# Editing a nanobody against a bacterial toxin

The target, a bacterial toxin or one domain of it: MPIYKFTAKAQQDLTRIIHYTVEMWGQVQATTYIDGLESRAESLAQTPKIAKPCPDIYTGLRCFPYENHLLYFMEAPHGITIVRVLHEGMNPALHLEDAQNYKSKG

The starting nanobody, numbered sequentially along its chain: QVKLEESGGGLVQAGGSLRLSCAASERTASRSPMAWFRQAPGAEREFVAVINVNGDRTYYADSVKGRFTISRDNAKVTVYLQMNNLKREDTAVYFCAVLAPGGYPDYARDVKYWGQGTQVTVSS

Structure prediction before any mutation:
Amino acid sequence: MPIYKFTAKAQQDLTRIIHYTVEMWGQVQATTYIDGLESRAESLAQTPKIAKPCPDIYTGLRCFPYENHLLYFMEAPHGITIVRVLHEGMNPALHLEDAQNYKSKG
Amino acid sequence: QVKLEESGGGLVQAGGSLRLSCAASERTASRSPMAWFRQAPGAEREFVAVINVNGDRTYYADSVKGRFTISRDNAKVTVYLQMNNLKREDTAVYFCAVLAPGGYPDYARDVKYWGQGTQVTVSS
């Protein structure tokens, strides 16, 4: 069964989102938001090609929205690897250099 | 489905004060962070201030810090903006806002509900 994984950088992105959401909305909303984001990640692992390719950033990258964020991921033998979770107002080219490091562990 | 109605705008001399109010039509707004934005002629809407759901955390744009104070009364489902020491640069339409779930006040697109706006004009 295809699974999703997060890179270390994507985990840092999630930690920032959690801390912000707890501060502004409280713990219940933070749990709801993160559970929904992970549910979206699971759906993408099953059907990754519903996400649009982002080849202008680099080859193999796809992105898909969840609420106010975009999940940036690559297909992998296990399913998908999410490389960043960025606010949709952020410039992805400035924040996605680290996604190339995922491929180097061949 | 949530209506936001601003009041308290008007014409004021530089150095003066105004207090804006924003009443929400639905109690569900009391479970969301609320914010004020403003839009000067020819500019994009910009963040002014945000208050968290409990009212115990506030954040301000650098241009208004120390002069403006955001507060809320969740029993009345109302947010306020006390504006002191007003400057010409504060002239704008001020909008009340309810953030979308997980939204960031830095981004106008993260607002779920907007008010109609109230004009603040600071004369020299």
């Amino acid at each position: 069964m295809p699974i999703y994984k997060f890179t270390a950088k994507a985990q840092q992105d999630l930690t920032r989102i959690i801390h912000y959401t707890v501060e502004m909305w409280g713990q219940v909303q933070a749990t709801t938001y993160i559970d929904g984001l992970e549910s979206r990640a699971e759906s993408l692992a099953q059907t990754p090609k519903i996400a649009k390719p982002c080849p202008d950033i680099y080859t193999g990258l796809r992105c898909f929205p969840y609420e106010n964020h975009l999940l940036y991921f690559m297909e992998a033998p296990h399913g998908i690897t999410i490389v960043r979770v960025l606010h949709e107002g952020m410039n992805p080219a400035l924040h996605l250099e680290d996604a190339q490091n995922y491929k180097s562990k061949g | 489905q949530v209506k936001l109605e601003e009041s308290g705008g008007g014409l004021v001399q530089a150095g003066g004060s105004l207090r804006l109010s924003c009443a929400a039509s639905e109690r569900t707004a009391s479970r969301s962070p609320m914010a004020w934005f403003r839009q000067a002629p020819g500019a994009e809407r910009e963040f002014v201030a945000v208050i968290n759901v409990n009212g115990d955390r506030t954040y301000y744009a650098d241009s208004v810090k120390g002069r403006f104070t955001i507060s809320r009364d969740n029993a009345k489902v109302t947010v306020y903006l006390q504006m002191n020491n007003l400057k010409r640069e504060d002239t704008a339409v001020y909008f009340c806002a309810v953030l979308a779930p997980g939204g960031y006040p830095d981004y106008a697109r993260d607002v779920k509900y907007w008010g109609q706006g109230t004009q603040v004009t600071v004369s020299s």

All structures and binding effects here are computed estimates that experiments would need to confirm.

## Y to W at position 104

Q: How would you characterise the impact of Y to W at position 104, in CDR3, on the bound state?

A: It is predicted to be destabilised. The binder's Y104 rests against target Y20, H69 and H87. With the larger tryptophan, no reliable complex emerges, so contacts cannot explain the loss. The starting sequence remains the working design.

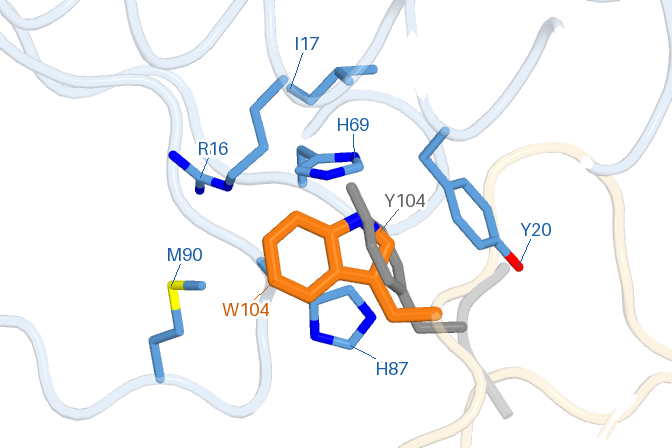
Y to W at position 104, with the old side chain gray, the new one orange and target residues including Y20, H69 and H87 blue. The close-ups each come from a single predicted structure, whose polar contacts are dashed; a bond that most other predictions lack is treated as absent in the text.

## Y to I at position 107

Q: Would the variant with Y to I at position 107, in CDR3, bind more weakly than the working design, or more strongly?

A: More weakly, by prediction. The tyrosine lies against target H87 and G89, whereas isoleucine reaches only H87. Binder Y104 also loses target H69, although binder R109 gains a hydrogen bond to the backbone of target E88. A flat ring may cover this patch better than a branched chain. Y107 stays.

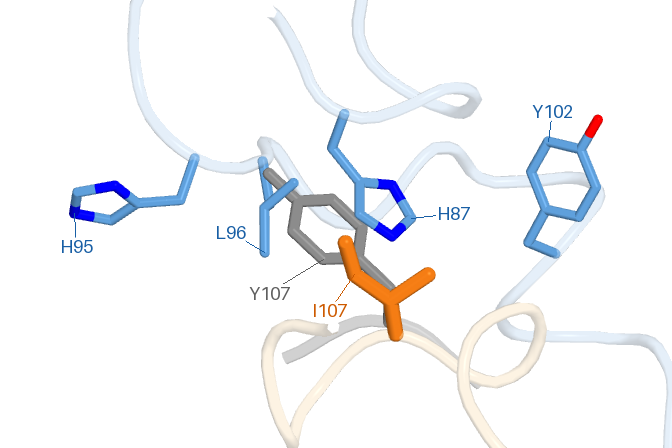
Y to I at position 107, with the old binder overlaid on the new pose beside target H87, H95, L96 and Y102.

## P to A at position 33

Q: In deciding what to keep, should we expect P to A at position 33, in CDR1, to worsen binding?

A: No, it is predicted to bind better. Alanine touches target M24 and W25 just as proline does, and the backbone of binder R31 gains a hydrogen bond to target Q29. Removing proline's constraint may let CDR1 settle against these helical residues. The edit is carried forward.

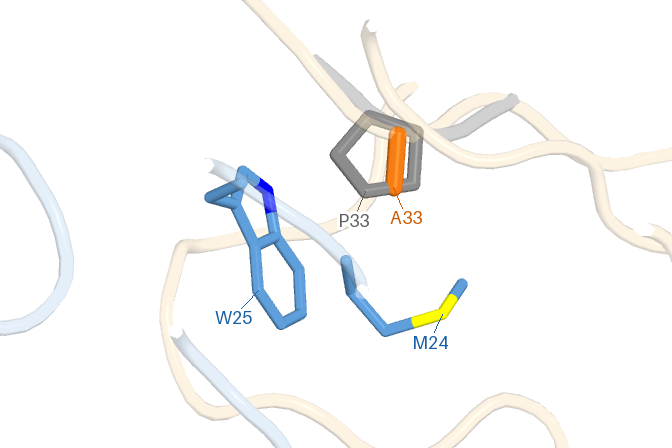
P to A at position 33, beside target M24 and W25.

## V to Y at position 53

Q: Might the variant with V to Y at position 53, in CDR2, bind more poorly?

A: No, better binding is expected. Tyrosine keeps valine's backbone hydrogen bond with target M24 and its packing against M24 and W25, then extends to G26. Glycine leaves the target's backbone exposed, plausibly offering a good seat for a ring. Y53 joins the working design.

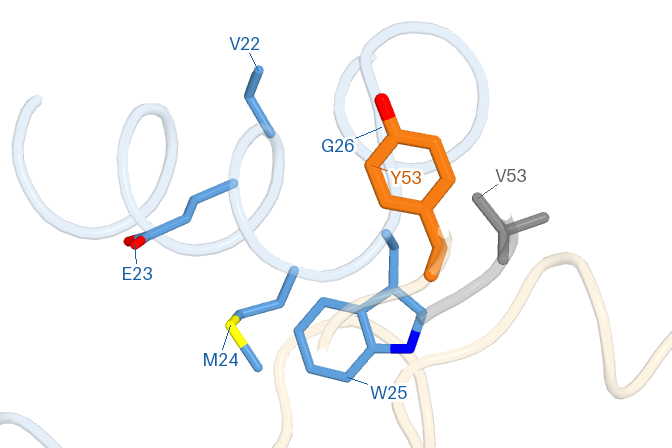
V to Y at position 53, with target residues V22 to G26.

## G to K at position 102

Q: Should I worry that G to K at position 102, in CDR3, might wreck binding?

A: Yes, binding is predicted to worsen greatly. The glycine sits at the edge of contact with target Y20, T21, W25, Y33, N68 and H69. The lysine variant cannot be placed with confidence, perhaps because a long, charged side chain has no room in this largely aromatic enclosure. Glycine stays.

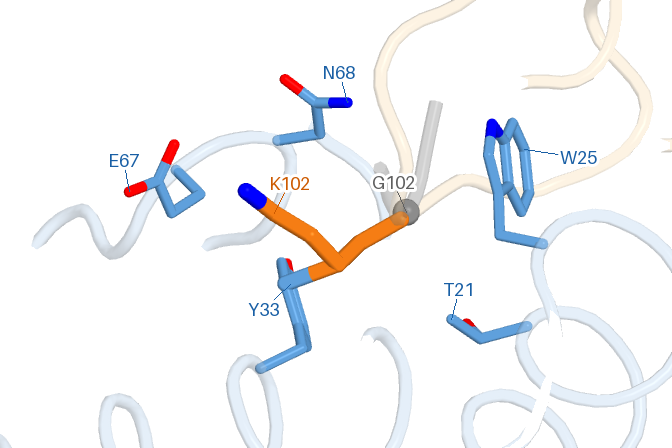
G to K at position 102, among target T21, W25, Y33, E67 and N68.

## V to S at position 50 and P to K at position 101

Q: Where does V to S at position 50 with P to K at position 101 belong: stronger binder, weaker binder or no change?

A: A much weaker binder, as modelled. In CDR2, serine gives up most of valine's hydrophobic contact with target M24. In CDR3, lysine retains proline's contacts and adds target Q29 and Y33, but losses elsewhere include the hydrogen bond from binder L99's backbone to target W25. Either edit could be responsible, and neither is kept.

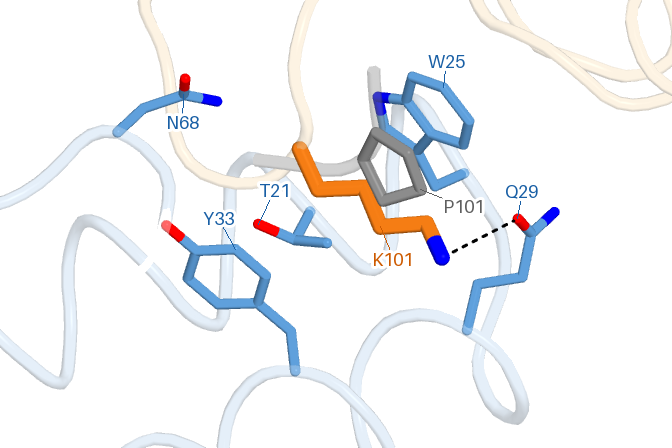
P to K at position 101, with target W25, Q29, Y33 and N68.

## R to K at position 57

Q: What does R to K at position 57, in CDR2, do to the bound state?

A: Its computed stability is essentially unaltered. Both side chains lie against target E23 and form a salt bridge with it, suggesting that either positive group serves. The working design retains R57.

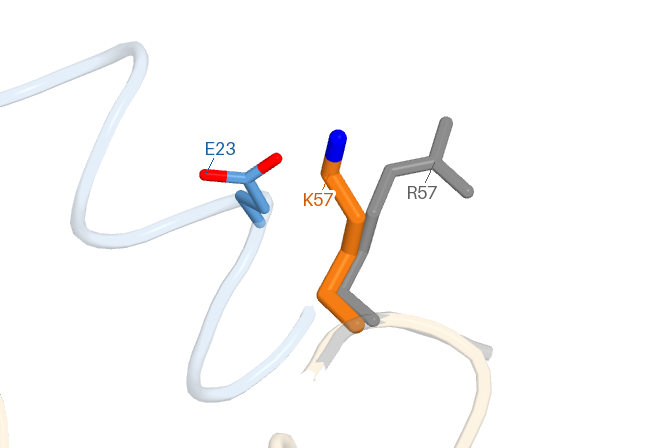
R to K at position 57, next to target E23.

## G to R at position 103

Q: Would G to R at position 103, in CDR3, make binding weaker or stronger?

A: Weaker, the prediction says. Arginine preserves the backbone hydrogen bond to target Y20 and adds a salt bridge with target E67 and a hydrogen bond to N68. However, binder P101 loses its backbone bond to N68. The new contacts may not repay the cost of fitting a side chain into this loop. G103 stays.

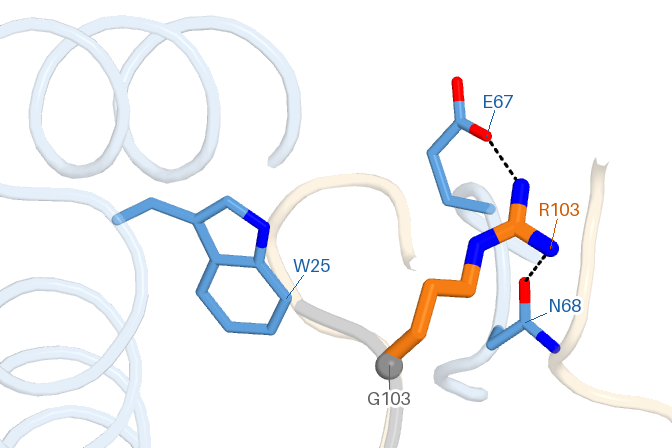
G to R at position 103, with target W25, E67 and N68.

## Y to F at position 53 and D to T at position 106

Q: Should a variant with Y to F at position 53 and D to T at position 106 bind worse than the working design?

A: No, its predicted binding is about the same. Phenylalanine reproduces tyrosine's contacts with target M24, W25 and G26, which suggests that the hydroxyl is dispensable. At CDR3 position 106, neither residue engages the target consistently. Binder P101 loses its backbone bond to target N68, so that loss need not be costly. Neither edit is adopted.

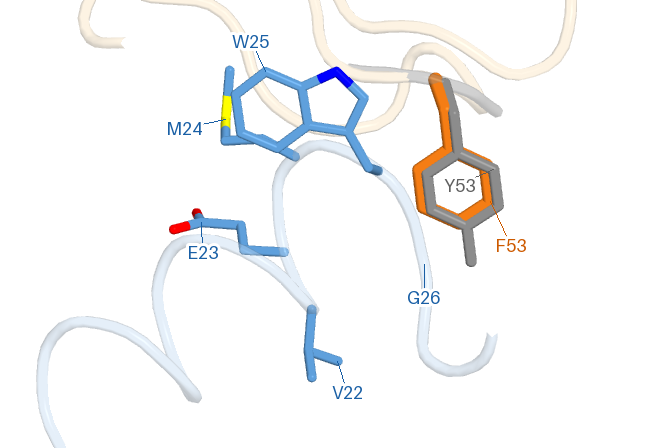
Y to F at position 53, with target residues V22 to G26.

## S to Y at position 32 and Y to W at position 104

Q: Might S to Y at position 32, together with Y to W at position 104, give poorer binding?

A: No, binding is expected to improve. In CDR1, serine only grazes target M24 and W25, while tyrosine packs against W25 and Q29. In CDR3, tryptophan leaves target Y20, keeps H87 and spreads over target G89, M90, Y102 and K103. Binder Y107 also gains target E88.

Tryptophan alone fares worse in the starting sequence, so its value may depend on binder Y32 or on the edits already adopted. The credit cannot be divided, and both edits are carried forward.

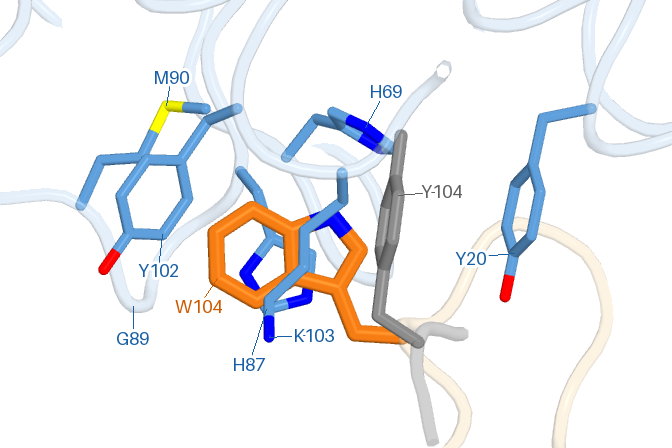
Y to W at position 104, with target Y20, H87, G89, M90, Y102 and K103.

## D to N at position 110

Q: Is there reason to fear that D to N at position 110, in CDR3, will spoil binding?

A: No, it seems to leave predicted binding alone. Aspartate hydrogen-bonds to target H87 but sits near the similarly negative E88. Neutral asparagine removes that repulsion and hydrogen-bonds to target N68, H87 and E88. The contacts do not explain why no gain follows. D110 stays.

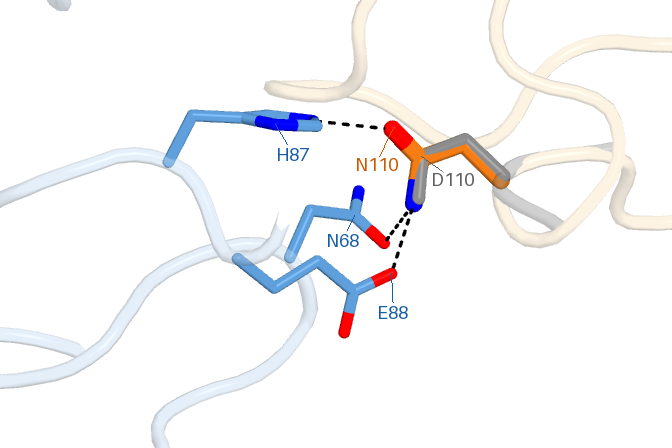
D to N at position 110, beside target N68, H87 and E88.

## A to Y at position 33 and P to Y at position 105

Q: Which bin fits A to Y at position 33 with P to Y at position 105: stronger binder, weaker binder or no change?

A: Weaker binder, by a large predicted margin. In the working design, A33 nestles against target M24 and W25, and P105 against target Y20. The variant yields no trustworthy bound structure. Crowding at position 33 is plausible, but this pair cannot show which edit is at fault. Both are dropped.

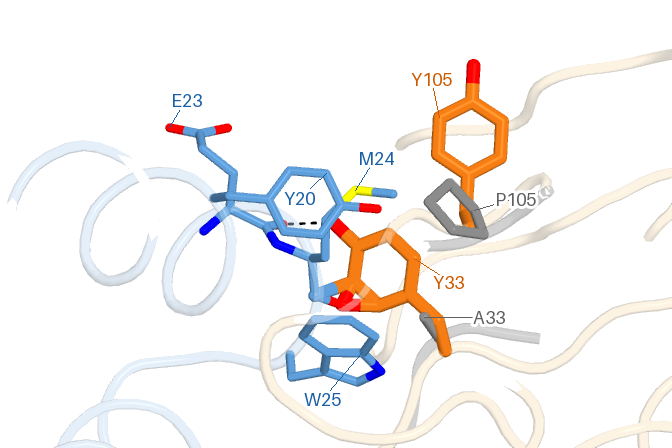
A to Y at position 33 and P to Y at position 105, with target Y20, E23, M24 and W25.

## Y to L at position 53 and D to G at position 106

Q: How do Y to L at position 53 and D to G at position 106 together affect the bound state?

A: The modelled complex is strongly destabilised. Leucine holds the backbone bond with target M24 and still touches W25 and G26, but no longer packs against M24. Binder D106 now has a salt bridge with target K103, which glycine removes, perhaps loosening CDR3 too. Either loss may matter, and Y53 and D106 stay.

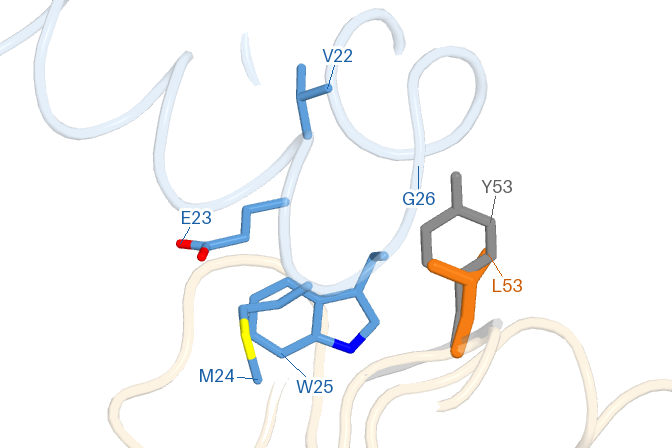
Y to L at position 53, with target residues V22 to G26.

## P to Y at position 105

Q: Would the variant with only P to Y at position 105 bind more weakly or more strongly?

A: More strongly, by prediction. Tyrosine keeps proline's packing against target Y20 and reaches target K105. Its backbone also hydrogen-bonds to Y20, possibly through the amide hydrogen that proline lacks. These gains appear to outweigh binder P101 losing its bond to target N68 and binder Y107 losing target E88 and G89.

The edit is kept. It also implicates tyrosine at binder position 33, alone or in combination, in the earlier pair's result.

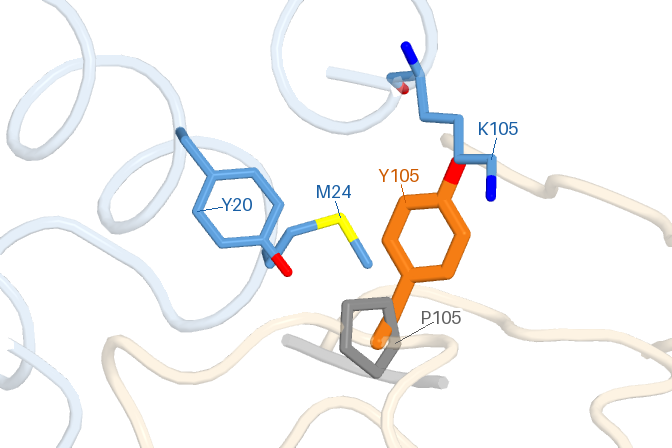
P to Y at position 105, with target Y20, M24 and K105.

## D to S at position 110

Q: Should we expect D to S at position 110 to bind worse than the working design?

A: No, the computed binding is similar. Serine largely withdraws from target N68 and H87, but it also removes the negative charge near target E88. Binder Y107 regains target E88 and G89, and binder W104 gains a backbone bond to H87. These effects may cancel. D110 remains.

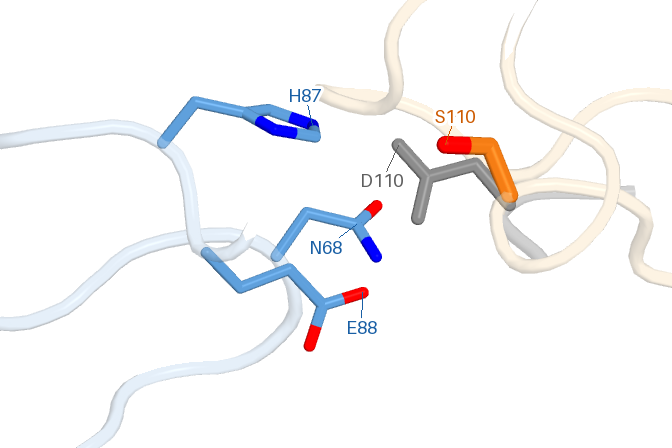
D to S at position 110, beside target N68, H87 and E88.

## G to L at position 103

Q: Might the variant with G to L at position 103 bind more poorly?

A: Yes, far poorer binding is expected. Leucine keeps the backbone bond to target Y20 and touches target N68, to which binder P101 bonds again. Yet packing is lost between binder L99 and target W25, binder W104 and target Y102, and binder D110 and target N68. As with arginine, added bulk seems to disturb the surrounding loop. Glycine stays.

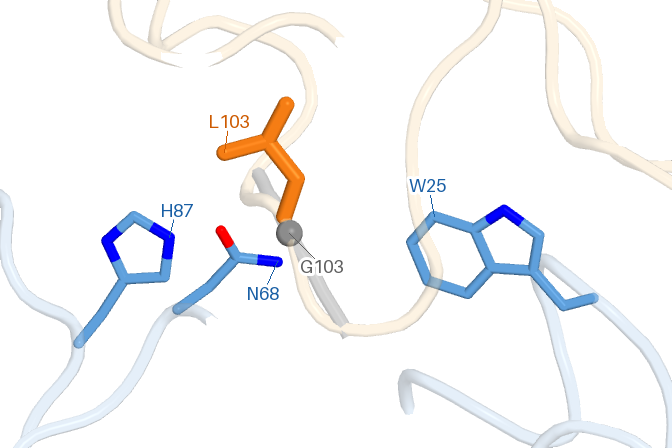
G to L at position 103, with target W25, N68 and H87.

## The resulting design

The best design carries S to Y at position 32, P to A at 33, V to Y at 53, Y to W at 104 and P to Y at 105. It is predicted to bind far better than the start, with a confidently modelled interface.

Final sequence: QVKLEESGGGLVQAGGSLRLSCAASERTASRYAMAWFRQAPGAEREFVAVINYNGDRTYYADSVKGRFTISRDNAKVTVYLQMNNLKREDTAVYFCAVLAPGGWYDYARDVKYWGQGTQVTVSS

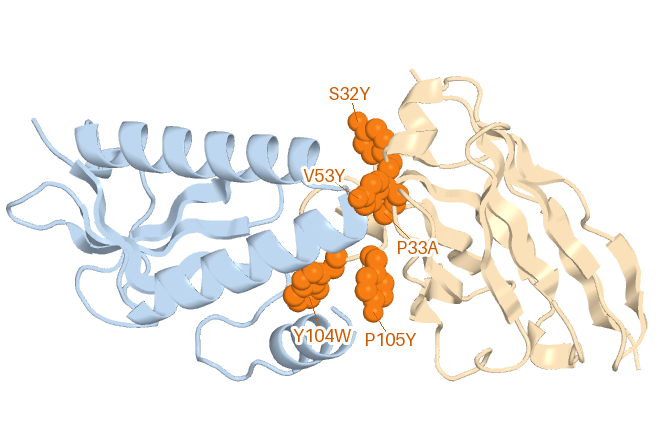
The whole final complex, with the target pale blue, the binder pale orange and side chains that differ from the start as orange spheres.

## What this target wants from a binder

The predictions favor close packing around the target's helical M24 and W25. On the binder, that means a small alanine at 33 and an aromatic ring at 53, supported by Y32, V50, L99 and P101. Nearby, target E23 pairs with binder Y59 and a positive residue at 57, either arginine or lysine.

In CDR3, they favor broad aromatic side chains: Y105 against target Y20 and K105, Y107 against target H87, and W104 against target H87, M90 and Y102, though W104 is favored only in a design that also has Y32. Binder D106 ends up in a salt bridge with target K105, while position 110 tolerates aspartate, asparagine or serine.

The predictions argue against replacing binder G102 or G103 with large side chains, even ones that add contacts, and probably against bulk at 33. They also disfavor S50 with K101 and L53 with G106, although these are judged only as pairs.